# Fitting a nanobody to a halobacterial helix-turn-helix protein

This site poses a mixed chemical problem: a binder has to cover small hydrophobic patches, satisfy exposed backbone and accommodate charges of both signs, all on one surface. The target is a helix-turn-helix type 11 domain-containing protein from Halobacteria, possibly just one domain of it. All structures and changes in binding described here are predictions, not measurements.

Target sequence: MSDGPGRKPTVTDDDILDIFRSSSDPVLTTSEVASHFDITHRGVRDRLEKLEQEGILECKKVGARGMVWWYPGNTSTR

Starting nanobody: DVQLVESGGGLVQAGGSLRLSCAASGFTIRNAWMYWGRQAPGKGREWVSGIIDGDYILAYASSVKGRFTISRDNAKNTLYLQMNNLKPEDTALYYCARVQYDEESGELEKYWGQGTQVTVSS

The predicted pose of the binder on its target:
């Protein structure tokens, strides 16, 4: 039994970063980010984790199962 | 009861400085997530800066970068916003918030203070 070919993500890194750029809040939960996209919650989390591993976003665990994310580069003090 | 009382606003000329205070009661500020936000007349609410556990500063809005500094004094249970090189476009009601994660909704819940007015004349 085989899966079909992989698909390119319909959500780009810039699409995700734009959520942070346009948000009135500096910190968003995975659920809050996911509410803007028509992909699975896990799919959003995977993209956020990738951006964090690349050093673009930072994150912190909250509560029992939650995660929050923020984009330090959006508001740099340069 | 959670209360946040902002103070330190006022009228200042462009280029001047102000230090805002947010005195917290009903909870300990030490590990709380706290934001400063502002709202100019006829405009939507804009976040300014935030601070979380271990005095980690989340970021500054690009409009205030290099001019504003968030900090807190745990002994006084008070959050601060040092505002330097003020510009007329900084004119707004400035307010602080305590932020908490709501496990049931998966969202952040915010408790806002009443605000302190900052007016920067040209």
């Amino acid at each position: 039994m085989s899966d079909g070919p992989g698909r390119k993500p319909t959500v780009t890194d810039d699409d995700i970063l734009d959520i942070f750029r346009s948000s009135s809040d500096p910190v968003l939960t995975t659920s809050e980010v996911a509410s803007h996209f028509d992909i699975t919650h896990r799919g959003v989390r995977d993209r956020l984790e990738k951006l964090e591993q690349e050093g673009i976003l930072e994150c912190k665990k909250v509560g029992a199962r939650g995660m929050v994310w923020w984009y330090p580069g959006n508001t740099s003090t340069r | 009861d959670v209360q946040l009382v902002e103070s330190g606003g006022g009228l200042v000329q462009a280029g001047g400085s102000l230090r805002l205070s947010c005195a917290a009661s009903g909870f300990t500020i030490r590990n709380a997530w706290m934001y400063w936000g502002r709202q100019a007349p006829g405009k939507g609410r804009e976040w300014v800066s935030g601070i979380i556990d271990g005095d980690y500063i989340l970021a500054y809005a690009s409009s205030v970068k290099g001019r504003f500094t968030i900090s807190r004094d745990n002994a006084k249970n008070t959050l601060y916003l040092q505002m330097n090189n003020l510009k007329p476009e900084d004119t707004a009601l400035y307010y602080c918030a305590r932020v908490q994660y709501d496990e049931e909704s998966g969202e952040l819940e915010k408790y806002w203070g009443q605000g302190t007015q900052v007016t920067v004349s040209s």

Numbering runs sequentially along each chain, with no antibody scheme. Target residues are always labelled as such, and the rest belong to the binder.

At the start, CDR1's W33 lies against target K60, V62 and V68, while CDR2 meets target K60 and W70. Framework W47 covers the target loop from S24 to P26. CDR3 reaches target T29, the helix carrying target E32 and the turn around target A64. Each mutant is made from, and compared with, the best design so far, called the reference.

## Y101->L and L108->D

With Y101->L and L108->D in CDR3, the modelled interface deteriorates. L101 keeps the tyrosine's contacts with target T29, V62 and G66 but misses target G63. D108 hydrogen bonds to target T29, giving up the leucine's contact with target V27 and its backbone bond to target E32. The pose shifts too. Lost nonpolar surface at either position could be responsible, and neither swap is kept.

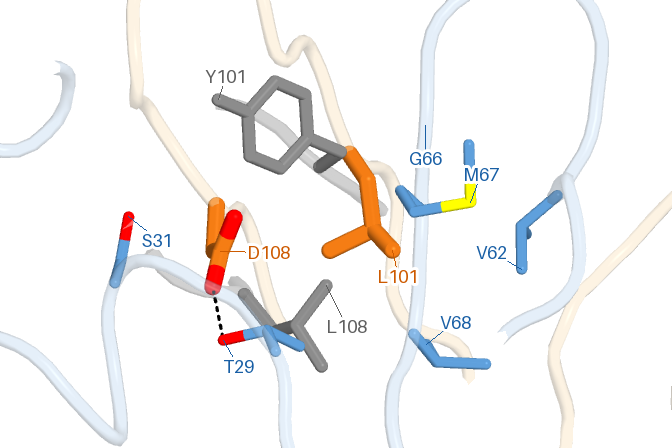
Y101->L and L108->D near target T29, V62 and G66, with the old binder laid onto the new pose, old side chains gray, new ones orange and target residues blue. Dashes in these pictures mark polar contacts in a single prediction; the discussion ignores those that don't recur across predictions.

## Y56->F

Y56->F in CDR2 leaves predicted affinity about the same. The ring still rests on target W70, while removing the hydroxyl ends a hydrogen bond to target E58. That bond seems to be worth little, perhaps because water can replace it. The reference keeps Y56.

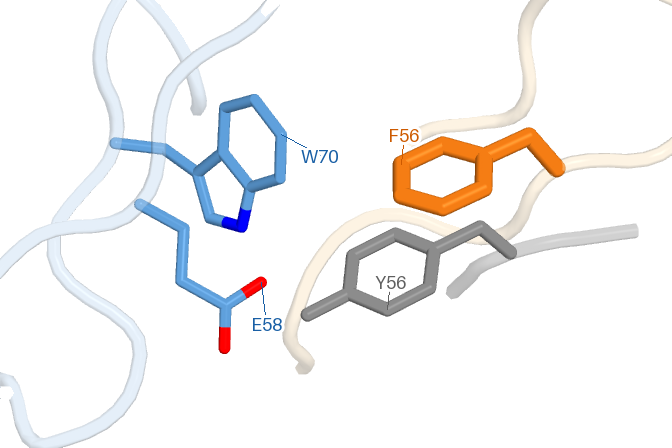
Y56->F beside target E58 and W70.

## E107->Y

The CDR3 swap E107->Y is expected to enhance affinity. The glutamate sits close to target E32, pairing two negative charges. Tyrosine is neutral and lies against both target S31 and E32, and neighboring L108 gains contact with target V68. Relief of repulsion and better coverage of the helix probably both help. This mutant becomes the reference.

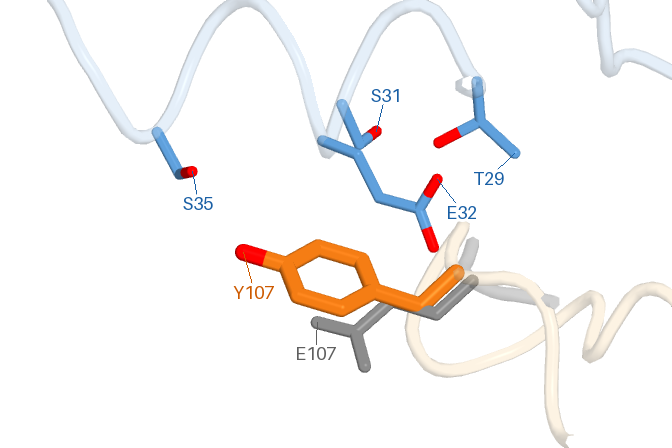
E107->Y with target T29, S31, E32 and S35.

## Y107->E and K110->R

When Y107->E is combined with K110->R in CDR3, the modelled interface deteriorates sharply. Arginine keeps the lysine's salt bridge to target D25, adds one to target E32 and bonds to the backbone of target V27. However, E107 makes no lasting contact, and G106 and L108 lose their backbone bonds to the target. The new polar contacts apparently cannot compensate for a poorly seated loop. Both swaps are dropped.

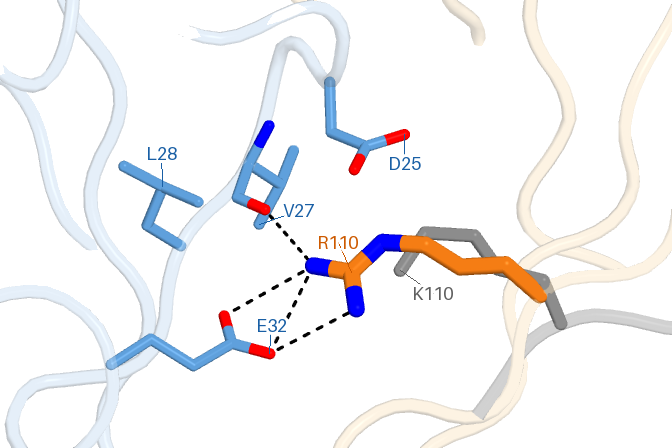
K110->R with target D25, V27 and E32.

## G106->Q and L108->W

Together, G106->Q and L108->W are expected to reduce affinity greatly. Both CDR3 positions keep their contacts, while Q106 adds a hydrogen bond to target S31 and W108 one to the backbone of target V27. Y101 loses touch with target G63, but the contacts do not explain so large a drop. Crowding by the indole is one possibility. The reference stands.

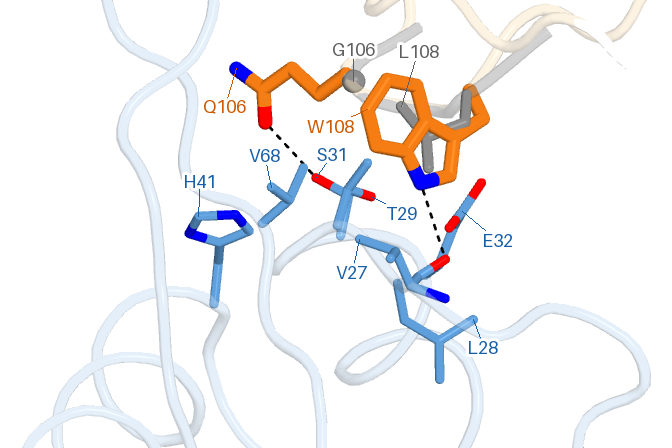
G106->Q and L108->W among target V27, T29, S31, E32 and V68.

## S105->D

The modelled interface is essentially unchanged by S105->D. Serine and aspartate alike only graze target S31, so this CDR3 position seems too peripheral for the added charge to matter. S105 stays.

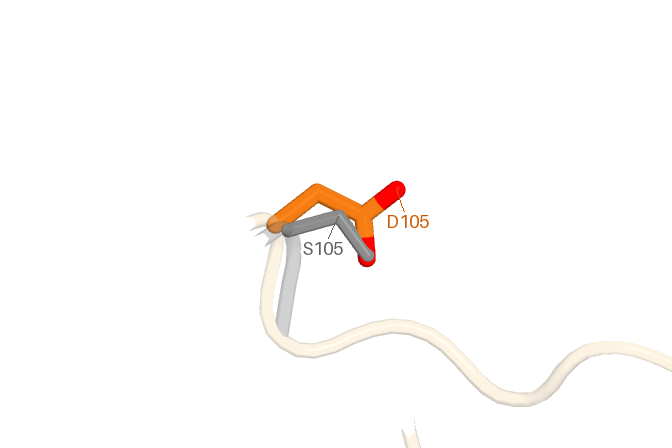
S105->D, with no target residue near enough to be drawn.

## I52->Y and L108->Y

I52->Y in CDR2 plus L108->Y in CDR3 makes the modelled interface deteriorate severely. In the reference, I52 touches target W70, and L108 fits among target V27, T29, E32 and V68. The mutant cannot be placed reliably, so there are no new contacts to interpret. Either ring may be too bulky for its space, and neither is carried forward.

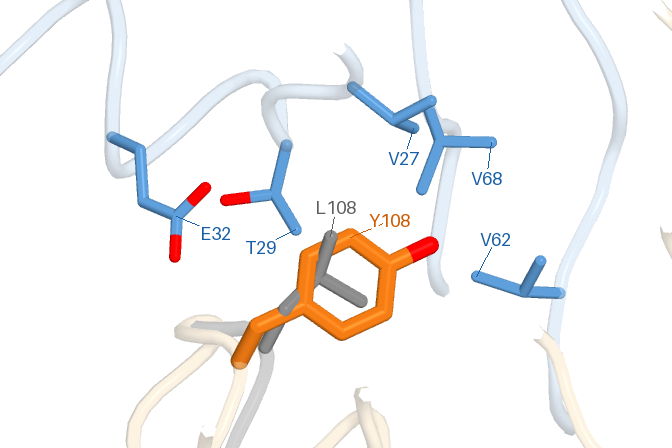
L108->Y with target V27, T29, E32 and V68.

## G106->H

G106->H has little effect on predicted affinity. Histidine preserves the glycine's backbone hydrogen bond to target T29, an interaction that needs no particular side chain. This CDR3 position can evidently hold a larger residue, which casts suspicion on W108 in the earlier pair without proving it responsible. G106 is retained.

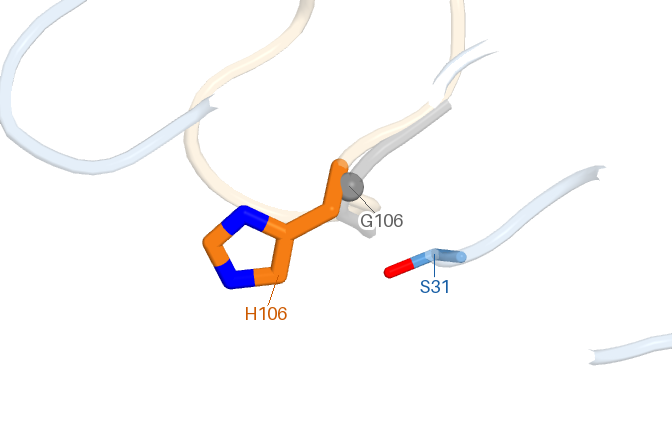
G106->H beside target S31.

## Y101->E

On its own, Y101->E is expected to reduce affinity substantially. The tyrosine spans target T29, V62, G63 and G66, whereas glutamate only brushes target G66. The binder shifts, and E103 loses its hold on target A64. A carboxylate is probably a poor cover for this largely uncharged patch, where the ring seems to help position CDR3. The swap is discarded.

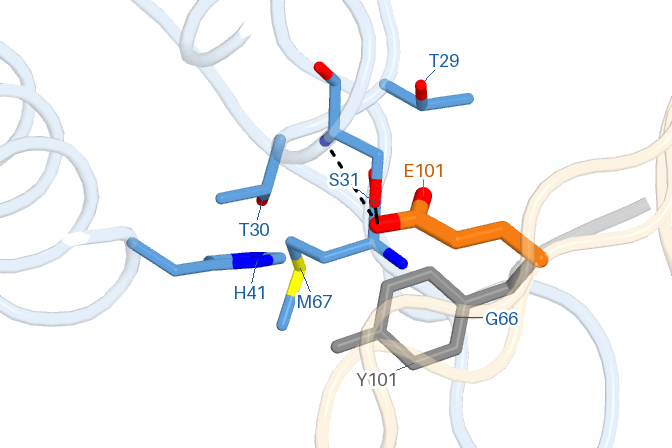
Y101->E near target T29, S31 and G66, with the old binder laid onto the new pose.

## I52->L and D53->G

With I52->L and D53->G in CDR2, the modelled interface improves. Position 52 leaves target W70 and only skims target V27 and K60, and glycine gives up the salt bridge from D53 to target K60. Instead, D55 pairs with that lysine and I57 rests against it, while Y56 leaves target E58 and W70. Glycine's flexibility may let the loop settle differently, though the two swaps are not tested separately. Both enter the reference.

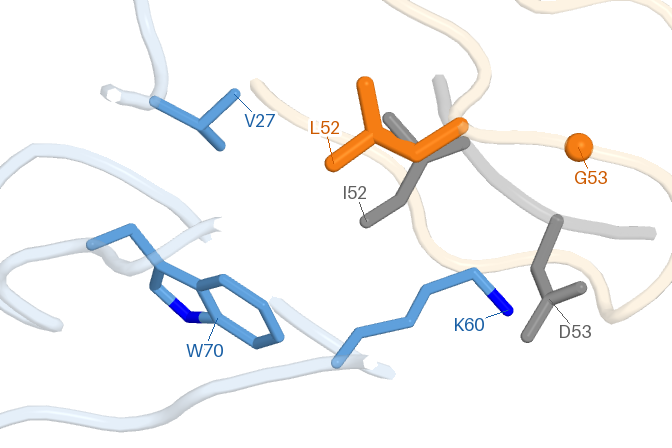
I52->L and D53->G with target V27, K60 and W70.

## Y101->I and Y107->F

The CDR3 pair Y101->I and Y107->F is expected to reduce affinity. Each new side chain touches the same target residues as before, but E103 loses its contacts with target A64, and D55 its salt bridge to target K60. Branched isoleucine may support the loop less well than a flat ring, although the missing hydroxyl at 107 could also matter. Both tyrosines stay.

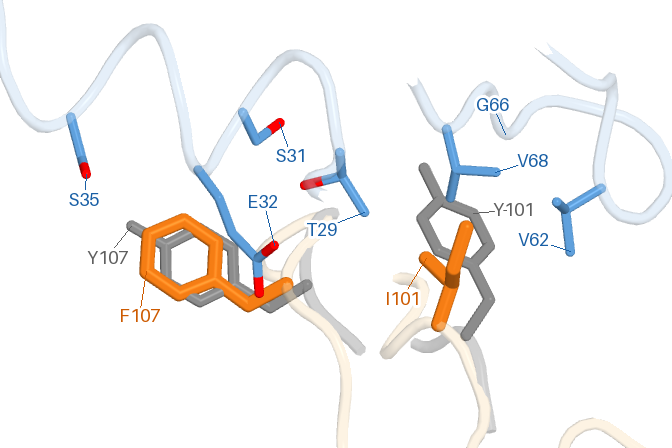
Y101->I and Y107->F with target T29, S31, E32, V62 and G66.

## S105->K and L108->P

After S105->K and L108->P in CDR3, the modelled interface deteriorates drastically, and no dependable pose emerges. In the reference, S105 hardly reaches the target, while L108 touches target T29 and bonds through its backbone to target E32. Proline lacks an amide hydrogen and restricts the backbone, making it the likelier cause, though lysine is not cleared. Neither swap is kept.

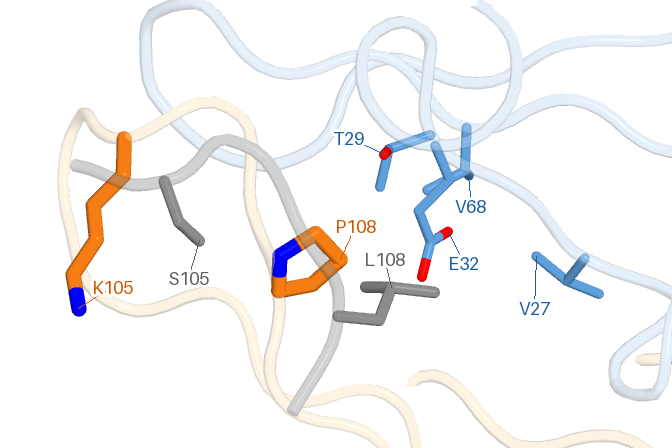
S105->K and L108->P with target V27, T29, E32 and V68.

## E103->L and K110->S

Combining E103->L with K110->S is expected to reduce affinity steeply. These CDR3 swaps remove the glutamate that bonds to the backbone of target A64 and the lysine that pairs with target D25. The mutant's placement is too uncertain to read, but leucine's side chain cannot hydrogen bond and serine is short and neutral, so either loss could matter. The reference is unchanged.

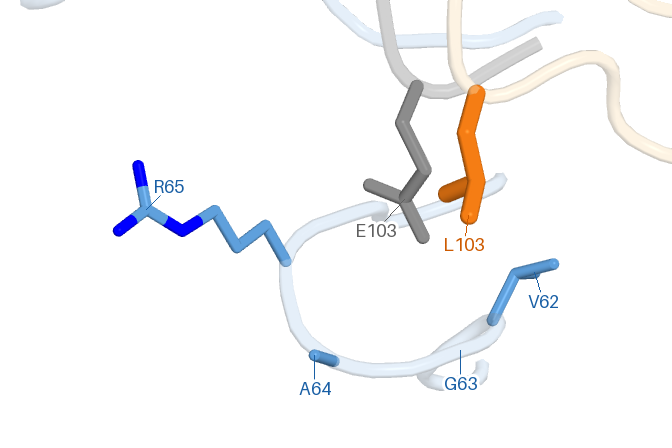
E103->L beside target V62, G63, A64 and R65.

## I57->T and Y107->D

With I57->T in CDR2 and Y107->D in CDR3, the modelled interface deteriorates markedly. Position 57 trades target K60 and T77 for target W70. Aspartate loses the tyrosine's contact with target S31 and puts a negative charge back beside target E32. That repulsion is a plausible cause, given the earlier benefit of replacing E107. This mutant is set aside.

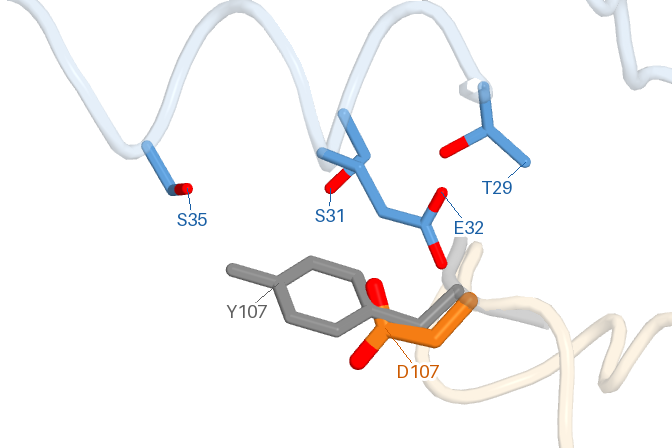
Y107->D with target T29, S31, E32 and S35.

## Y107->F and L108->V

Y107->F and L108->V, adjacent in CDR3, are expected to reduce affinity. Phenylalanine still covers target S31 and E32 and also reaches target S35. Valine keeps the backbone bond to target E32 but loses the leucine's contact with target T29. Elsewhere, W33 and D55 let go of target K60. Valine may be too short, but its effect cannot be separated from phenylalanine's. Neither is adopted.

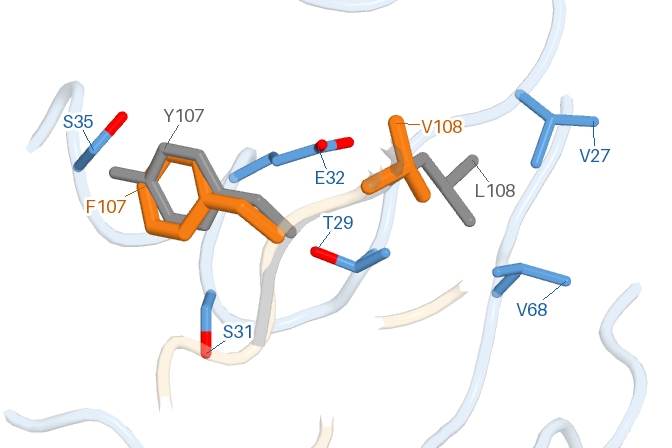
Y107->F and L108->V among target T29, S31, E32 and S35.

## Y56->G and I57->T

When CDR2 takes Y56->G and I57->T, the modelled interface improves. Position 56 only grazes target R78 before and after, so the ring has little contact to lose. T57 replaces the isoleucine's packing against target K60 and T77 with a hydrogen bond to that lysine, and L52 gains a backbone bond to it as well. T57 lacks this bond in the earlier mutant that retains Y56, so glycine may help it into place. Both swaps join the reference.

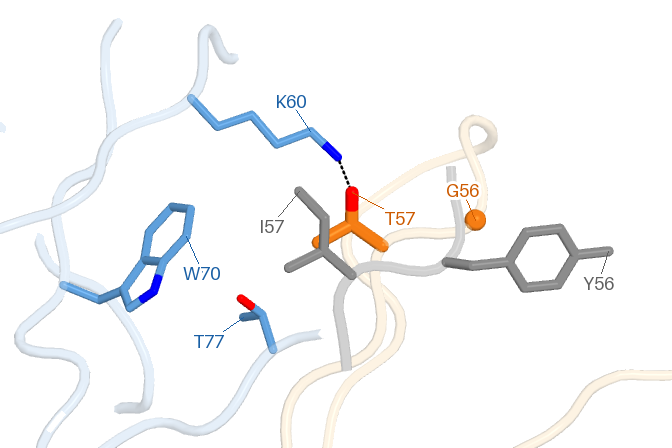
Y56->G and I57->T with target K60, W70 and T77.

## W33->F and Y107->E

W33->F in CDR1, paired with Y107->E in CDR3, is expected to reduce affinity strongly. The smaller ring still touches target K60, V62 and V68, while E107 loses target S31 and brings like charge close to target E32. Hydrogen bonds from T57 to target K60 and from Y60 to target S76 also disappear. The acid is again a likely contributor, leaving the cost of F33 unknown. The reference holds.

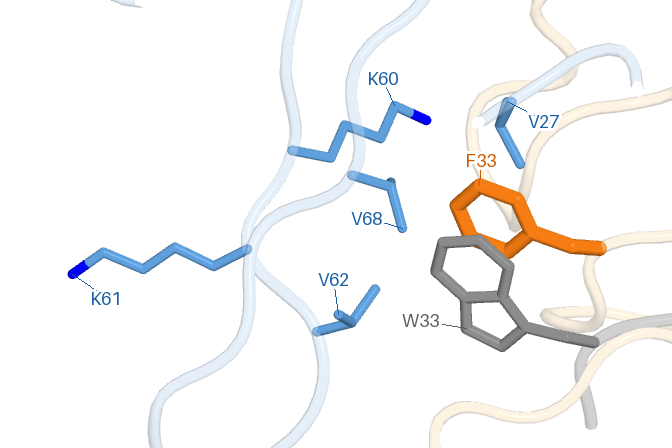
W33->F against target K60, V62 and V68.

## What this target wants from a binder

The best design overall carries I52->L, D53->G, Y56->G, I57->T and E107->Y. Its interface is modelled with confidence, and it is predicted to bind far better than the start.

Final nanobody: DVQLVESGGGLVQAGGSLRLSCAASGFTIRNAWMYWGRQAPGKGREWVSGILGGDGTLAYASSVKGRFTISRDNAKNTLYLQMNNLKPEDTALYYCARVQYDEESGYLEKYWGQGTQVTVSS

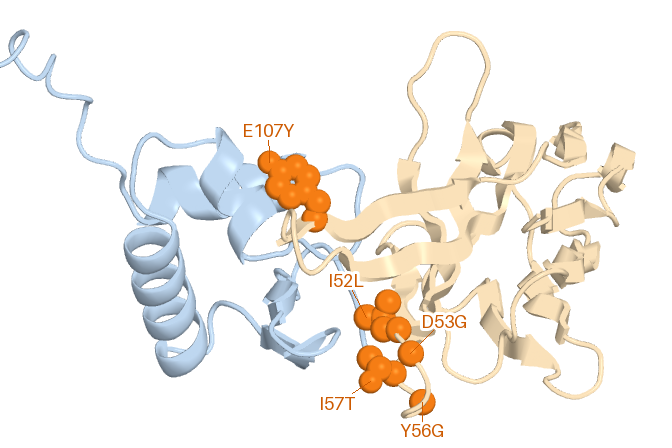
The whole final complex, with the target pale blue, the binder pale orange and side chains that differ from the start as orange spheres.

In CDR3, the predictions favor tyrosine at 101, covering target T29, V62 and G66, and at 107, against target S31 and E32. Single swaps support both choices over glutamate. Leucine appears to suit 108, where it touches target T29 and keeps a backbone bond to target E32, although every alternative comes with a second swap. E103 and K110 seem worth keeping for the target's A64 backbone and D25 respectively, but they are removed only as a pair.

In CDR2, the predictions favor surrounding target K60 with polar partners: D55, T57 and a backbone bond from L52, with glycines at 53 and 56 perhaps allowing that arrangement. W33, Y35 and W47 provide aromatic cover for the target's strands and the loop around target P26, and framework Y60 and K65 hold target S76. Their individual contributions are untested.

The models argue against acids at 101 or 107 and, less directly, against bulky rings, proline or shorter side chains at 108. There is more latitude at 105 and 106, which accept aspartate and histidine respectively. Extra hydrogen bonds or salt bridges alone are a poor guide, since the favored designs gain theirs while preserving CDR3's aromatic packing and backbone bonds.